How does an antibody grip a surface where a few greasy side chains lie among a crowd of negative charges? This site on a bacterial acyl carrier protein posed that problem. Its mostly helical face offered leucines and an isoleucine to cover, but also glutamates and aspartates, which are costly to strip of water unless they receive a polar partner.

The target sequence was: MSDDVFAAVARLLREELDLAGELRPEMRLVEDLELDSIRLLTLATAVEDRFFICLDEADEEAIVTLGDLVAVIAARRGGRDGE

The starting antibody Fv was: VH: QVQLQESGPGLVAPSQSLSITCTVSGFSLSKKYMNWVRQPPGKGLEWLGMISSNGLATYNSALKSRLSISKDNSKSQVFLKMNSLHTDDTARYYCARITSKGMAYWGQGTTVTVSS VL: DIVLTQSPASLSASVGETVTITCRASGNIKKYLAWYQQKQGKSPQLLVYYASRLADGVPSRFSGSGSGTQYSLKINSLQPDDFGSYYCQHSYSVMTFGGGTKLEIK

Backbone model:
């Protein structure tokens, strides 16, 4: 299940953020993937639009690694958060 | 209710520094991104820079050497500082909150005139 | 940096007409483009984000479209309140505004 979501997120990162190279769940968005403030905003937009979810402030605070992002997306895809 | 209000010096001499404060309410600065934008009289909008929820600032490349953006989350304030002012820096200065849905919330702006 | 070129720089139109304003990017911005309206003496107001999504409270006579490097804002059935300046803005890399389009009553 998470492998399917991980693959979708990896594709999104390559397509929308032009990230190259191998992506691993333990990689941190800021420190390892080197996303600056604009790229983080782009990522949030792309994730919400691609997966039809809402990221709230608690989600954003908890998301440090690529794996954290995948876990939040997987939890939200089964039903709409806030509905 | 989200509100933003800019506060600045009004009139500043050339070669001096500009400091503007944006005071926000209705949300936490620790959770949101903030932009600074200016507009010279009769001219278009010019983006100055952005500060992330974690305090990471990104600047307009043409102005980067003169700009500093910072914030104080506990005071709900975002700060713009610009050094080495020229008369061309005369403009209305806005702060705006930015999200994945663009800049839906703007302050009313504060006018700064750079003149001797 | 990606440059946005708006056209036309100014446009005269009558109430009830339909107008289109364009925004061309010097590189692919992947729909990370917003449109803003600014009335004389007021702060800018968000109209469209992500190229085609209407902001809350924006009338459906506004519509955005485009992808890659070519984007447009269409205003159907102009109302008196629609006259003012319009700006596109991208957020794909650093942020940049287009030069603006002034929409005036004919």
């Amino acid at each position: 299940m998470s492998d399917d979501v991980f693959a979708a997120v990896a594709r999104l990162l390559r397509e929308e953020l032009d990230l190259a190279g191998e992506l691993r769940p333990e990689m941190r968005l800021v420190e390892d993937l080197e996303l600056d403030s604009i790229r983080l905003l782009t990522l949030a937009t792309a994730v919400e639009d691609r997966f039809f979810i809402c990221l709230d402030e608690a989600d954003e605070e908890a998301i440090v690694t690529l794996g954290d992002l995948v876990a939040v997306i997987a939890a939200r895809r089964g039903g709409r958060d806030g509905e | 209710q989200v509100q933003l209000q800019e506060s600045g010096p009004g009139l500043v001499a050339p070669s001096q520094s500009l400091s503007i404060t944006c005071t926000v309410s209705g949300f936490s600065l620790s959770k949101k991104y903030m932009n600074w934008v200016r507009q010279p009289p009769g001219k278009g909008l010019e983006w100055l820079g952005m500060i992330s929820s974690n305090g990471l600032a990104t600047y307009n490349s043409a102005l980067k050497s003169r700009l500093s953006i910072s914030k104080d989350n506990s005071k709900s304030q975002v700060f713009l500082k610009m050094n080495s002012l020229h008369t061309d820096d005369t403009a209305r200065y806005y702060c705006a909150r930015i999200t994945s849905k663009g800049m839906a919330y703007w302050g009313q702006g504060t006018t700064v005139t750079v003149s001797s | 940096d990606i440059v946005l070129t708006q056209s036309p720089a100014s446009l005269s139109a009558s109430v009830g007409e339909t107008v289109t304003i364009t925004c061309r990017a010097s590189g692919n911005i992947k729909k990370y483009l917003a449109w803003y309206q600014q009335k004389q003496g007021k702060s800018p107001q968000l109209l469209v984000y992500y190229a085609s999504r209407l902001a809350d409270g924006v009338p459906s006579r506004f519509s955005g479209s485009g992808s890659g490097t070519q984007y447009s804002l269409k205003i159907n059935s102009l109302q008196p309140d629609d006259f003012g300046s319009y700006y596109c803005q991208h957020s794909y890399s650093v942020m940049t505004f287009g030069g603006g389009t002034k929409l005036e009553i004919k």

All structures and effects on binding described here were computed, and none was measured. Binder residues carry HC or LC for the heavy or light chain, unlabelled residues belong to the target, and numbering runs sequentially along each chain.

## Step 1: HC Y33T/I98N, LC R53M

In the starting design, HC Y33 rested on S37, HC I98 lay against L41, and LC R53 formed a salt bridge with D49. With these substitutions, affinity was predicted to decrease, so the start remained the current lead. The variant could not be placed reliably on the target. Reduced packing and a lost charge pair were both plausible costs.

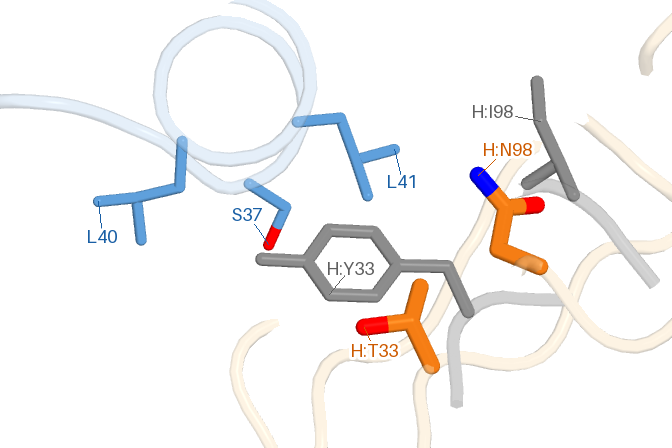
HC Y33T/I98N near S37, L40 and L41, with old side chains gray, new ones orange and target residues blue. Each close-up shows one of several predicted models, with close polar atoms joined by dashes; the text follows the consensus of the predictions, so the two can differ.

## Step 2: HC K31W, LC S93T/V94S

HC K31 lay against E57 and E61, pairing its charge with the latter, while LC S93 and LC V94 grazed I38. The variant was predicted to be affinity-enhancing and became the current lead.

HC W31 covered both glutamates without the salt bridge, and the new LC residues stayed marginal. HC S52 and HC T58 gained contacts with S37, while HC S100 lost a backbone hydrogen bond to T45. A broad ring may have served better than an exposed charge pair, though no substitution was tested alone.

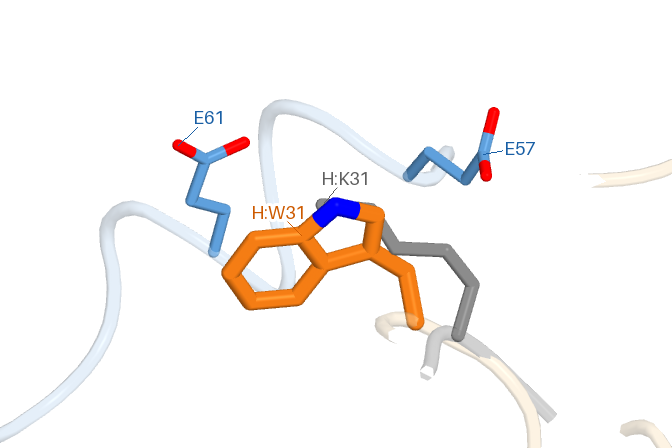
HC K31W beside E57 and E61.

## Step 3: HC Y33H, LC Y32L/R53F

HC Y33 now spanned S37, L40 and L41. LC Y32 hydrogen-bonded to E16 and leaned on T42 and T45, while LC R53 paired with D49. The computed verdict was much weaker binding than the current lead. No dependable complex emerged, but leucine and phenylalanine could not have supplied the polar partners those two acids had before.

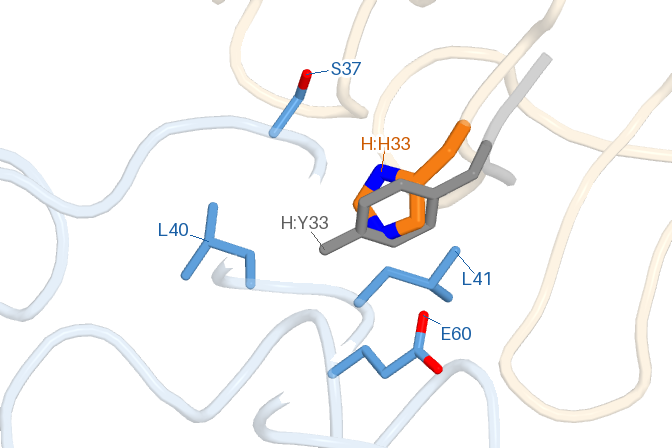
HC Y33H with S37, L40, L41 and E60.

## Step 4: HC S28E, LC Y50T/S91G

HC S28 skimmed E57, LC Y50 rested on D49, and LC S91 hydrogen-bonded through its backbone to T42. The predicted consequence was greatly weakened binding. With no trustworthy structure, the reasons were conjecture: the added glutamate may have repelled E57, or glycine may have loosened its loop.

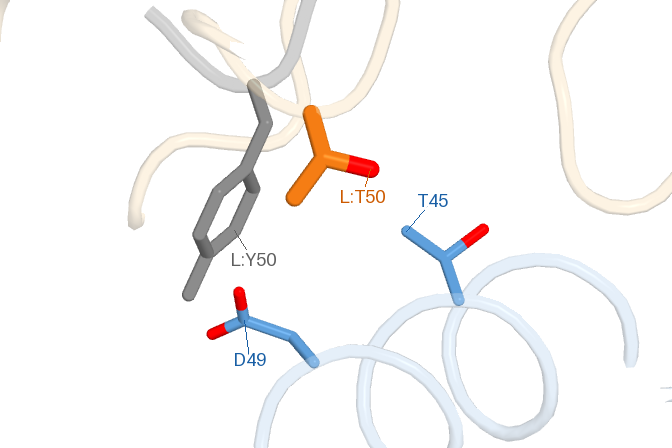
LC Y50T beside T45 and D49.

## Step 5: HC T58Y/S100N, LC S94T

HC T58 hydrogen-bonded to S37 and touched I38, HC S100 hydrogen-bonded to E48 and touched T45, and LC S94 brushed I38. By prediction, these substitutions severely impaired binding. The new arrangement was uncertain, but larger side chains may not have fitted where two small hydroxyl residues had met the target.

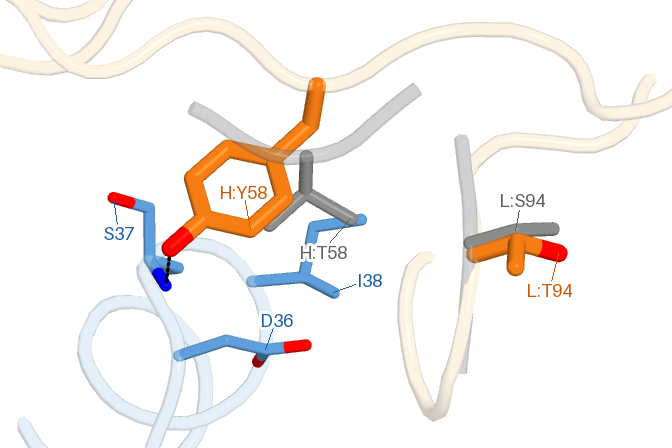
HC T58Y and LC S94T near D36, S37 and I38.

## Step 6: HC S52L/T58V, LC Y32L

HC S52 sat against S37, while HC T58 and LC Y32 hydrogen-bonded to S37 and E16, respectively. With all three replaced, affinity was expected to fall. HC L52 still met S37, HC V58 touched D36 and I38, and LC L32 kept T45, but the hydrogen bonds were gone. Valine is nearly threonine's shape without its hydroxyl, so the result suggested that filling space was not enough here.

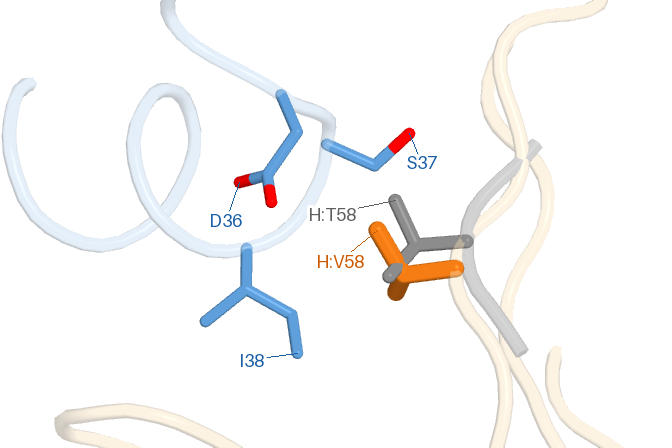
HC T58V with D36, S37 and I38.

## Step 7: HC T99D, LC Y50N

HC T99 scarcely reached L41, and LC Y50 lay on D49. This variant was classed as affinity-enhancing in the modelling, and both substitutions passed into the current lead. HC D99 remained at the fringe of L41, LC N50 only grazed T45, and HC S52 eased away from S37. These contacts did not explain the gain.

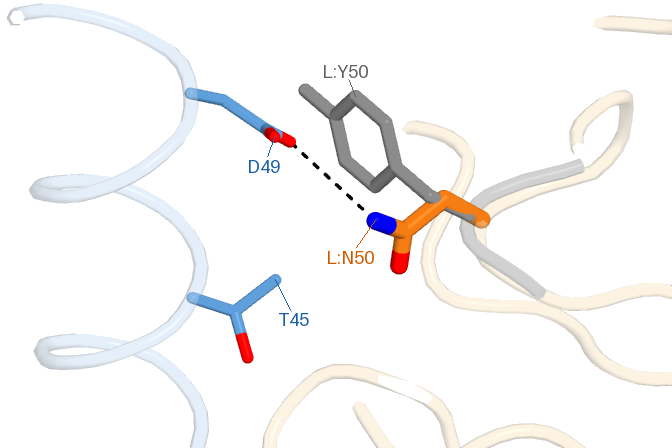
LC Y50N beside T45 and D49.

## Step 8: HC Y33S/L56Y

HC Y33 covered S37, L40 and L41, and HC L56 lay against V30 and D36. Predicted binding was far weaker than for the current lead. HC S33 made no lasting contact, HC Y56 merely brushed V30 and S37, and HC M50 lost its packing against L41. Uncovering the target's leucines was a likely cost.

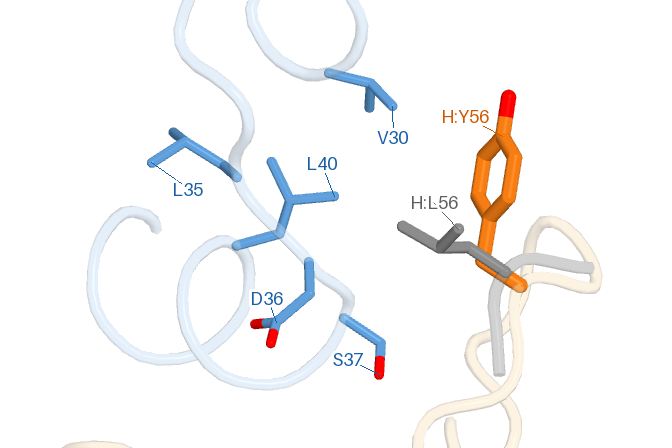
HC L56Y among V30, L35, D36, S37 and L40.

## Step 9: HC K32V/L56I

HC K32 was just within reach of E57, and HC L56 rested on V30 and D36. The modelled consequence was a large loss of binding. No reliable placement was found. Removing a positive charge near an acid could have mattered, as could isoleucine's branching closer to the backbone.

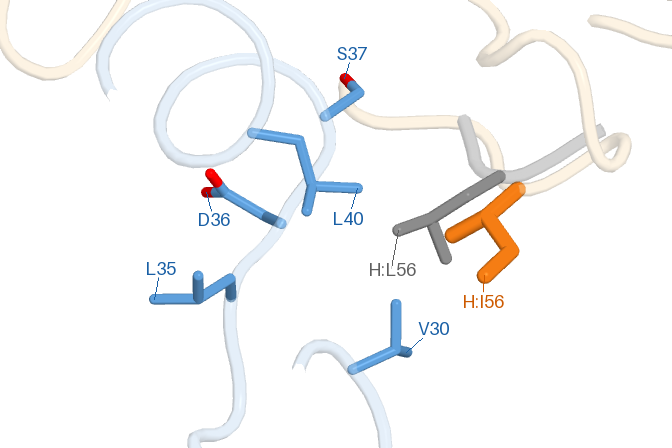
HC L56I, laid onto the earlier design's pose, near V30, D36, S37 and L40.

## Step 10: HC A57F/T58V, LC Y92L

HC A57 grazed S37, HC T58 hydrogen-bonded to it, and LC Y92 hydrogen-bonded to D18 and the backbone of E16. According to the prediction, this combination impaired binding. HC F57 stayed peripheral, HC V58 kept only I38, and LC L92 made glancing contacts, while HC Y33 slipped off L40 and HC L56 off D36. As in step 6, lost hydroxyls offered a likely explanation.

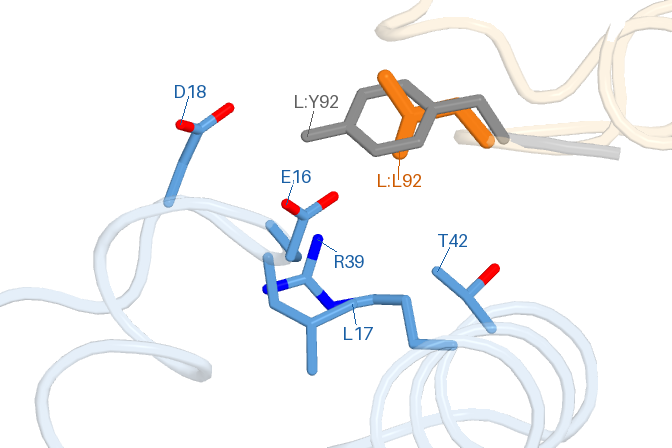
LC Y92L with E16, D18, R39 and T42.

## Step 11: HC A57G, LC Y32N/Y92E

HC A57 lay at the edge of S37, while LC Y32 and LC Y92 together engaged E16, D18, T42 and T45. With these changes, affinity was predicted to drop sharply. The complex could not be modelled with confidence. Both rings were gone, and LC E92 would presumably have faced repulsion from E16 and D18.

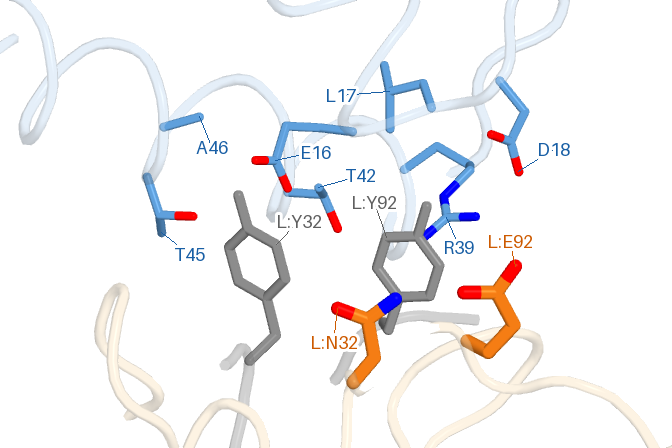
LC Y32N/Y92E near E16, D18, T42 and T45.

## Step 12: HC W31K/S52F, LC M95L

HC W31 covered E57 and E61, HC S52 lightly touched S37, and LC M95 sat on I38. The variant was computed to be strongly affinity-lowering. HC K31 kept only E57, HC F52 reached S37 and L40, and LC L95 retained I38. Meanwhile HC Y33 lost S37 and L40, and HC L56 lost V30. The phenylalanine may have displaced its neighbours, although losing the tryptophan could also have hurt.

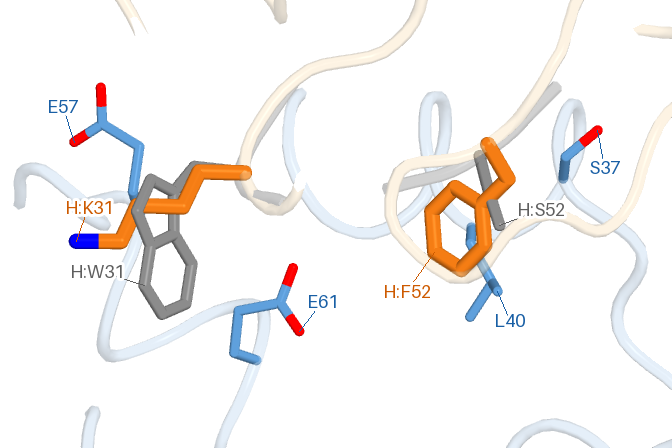
HC W31K/S52F with S37, L40, E57 and E61.

## Step 13: HC W31R/Y33M

HC W31 lay over E57 and E61, and HC Y33 over S37, L40 and L41. The computed call was weakened binding relative to the current lead. HC R31 formed salt bridges with both glutamates, and HC M33 held the leucines but not S37. Charge pairing apparently did not make up for the two aromatic rings.

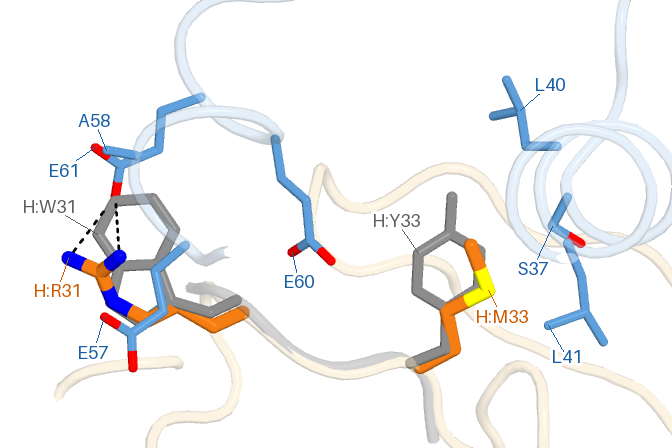
HC W31R/Y33M near S37, L40, L41, E57 and E61.

## Step 14: HC W31R/Y33N, LC Y92F

The same two HC rings were replaced, along with LC Y92, the hydrogen-bond partner of E16 and D18. The expected consequence was weaker binding. HC R31 touched E57 without a salt bridge, HC N33 hardly reached L41, and LC F92 made only faint contacts, though HC L56 gained S37. Phenylalanine is tyrosine without the hydroxyl, so that group probably anchored LC Y92, but its share of the loss was unknown.

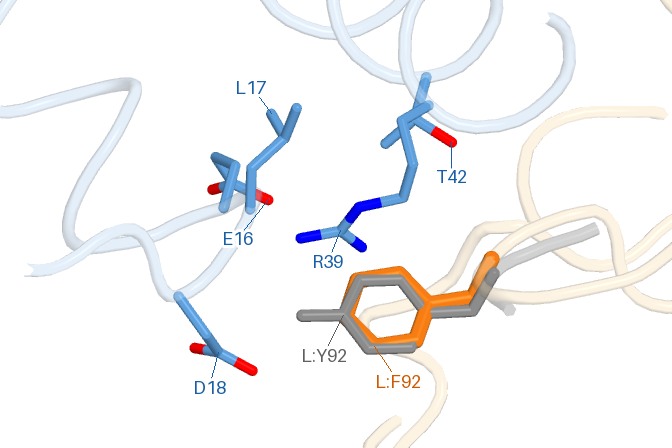
LC Y92F with E16, D18, R39 and T42.

## Step 15: HC S52Y/S53G/A57I

HC S52 and HC A57 skimmed S37, and HC S53 skimmed E60. These substitutions were predicted to improve binding greatly, and the variant became the current lead.

HC Y52 lay against L40 and hydrogen-bonded to E60, while HC G53 had no stable contact and HC I57 stayed marginal. HC L56 gained S37 as HC Y33 released it, and LC Y92 added packing and a backbone hydrogen bond with T42. Tyrosine plausibly served both a leucine and an acid, as the earlier HC L52 and HC F52 could not. Its companions may also have helped by reshaping the loop.

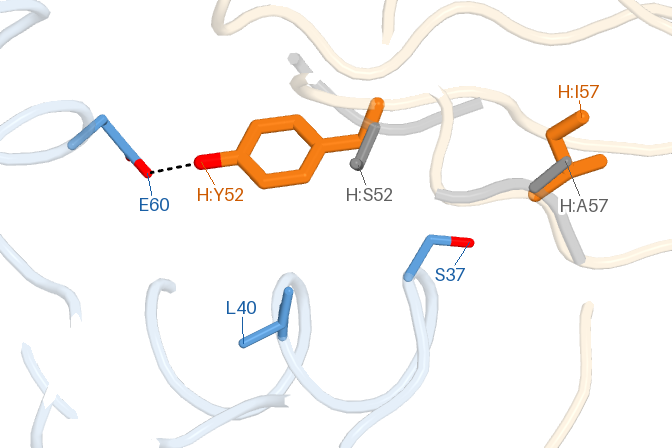
HC S52Y/A57I with S37, L40 and E60.

## What this target wanted

The best design came from step 15, carried HC K31W/S52Y/S53G/A57I/T99D and LC Y50N/S93T/V94S, and was predicted to bind far better than the start.

Its sequence was: VH: QVQLQESGPGLVAPSQSLSITCTVSGFSLSWKYMNWVRQPPGKGLEWLGMIYGNGLITYNSALKSRLSISKDNSKSQVFLKMNSLHTDDTARYYCARIDSKGMAYWGQGTTVTVSS VL: DIVLTQSPASLSASVGETVTITCRASGNIKKYLAWYQQKQGKSPQLLVYNASRLADGVPSRFSGSGSGTQYSLKINSLQPDDFGSYYCQHSYTSMTFGGGTKLEIK

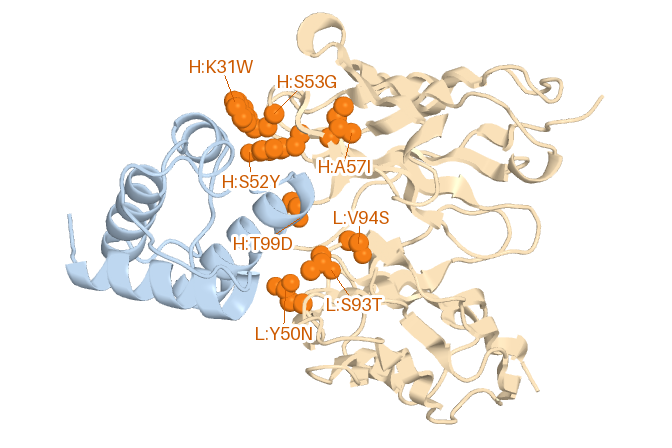
The final complex, with the target pale blue, the binder pale orange and side chains that differ from the start as orange spheres.

The predictions favored nonpolar and aromatic cover for I38, L40 and L41, supplied by HC Y33, HC W47, HC M50, HC L56, HC I98 and LC M95. Toward E60 and E61, they favored designs with the broad ring of HC W31 and the hydroxyl-bearing ring of HC Y52. Small hydroxyl residues, HC T58 and HC S100, met S37 and E48, while LC Y32 and LC Y92 hydrogen-bonded to the E16 and D18 patch. Positive charges at LC K30, LC R53 and HC K32 paired with D18, D49 and E57, respectively.

Because substitutions came in groups, each preference remained an inference. Still, the predictions disfavored every combination that replaced HC Y33, HC T58, HC L56, LC Y32 or LC Y92, or that traded HC W31 for a positive charge. Despite the target's acidity, they favored close packing with well-placed hydroxyls over simply adding salt bridges.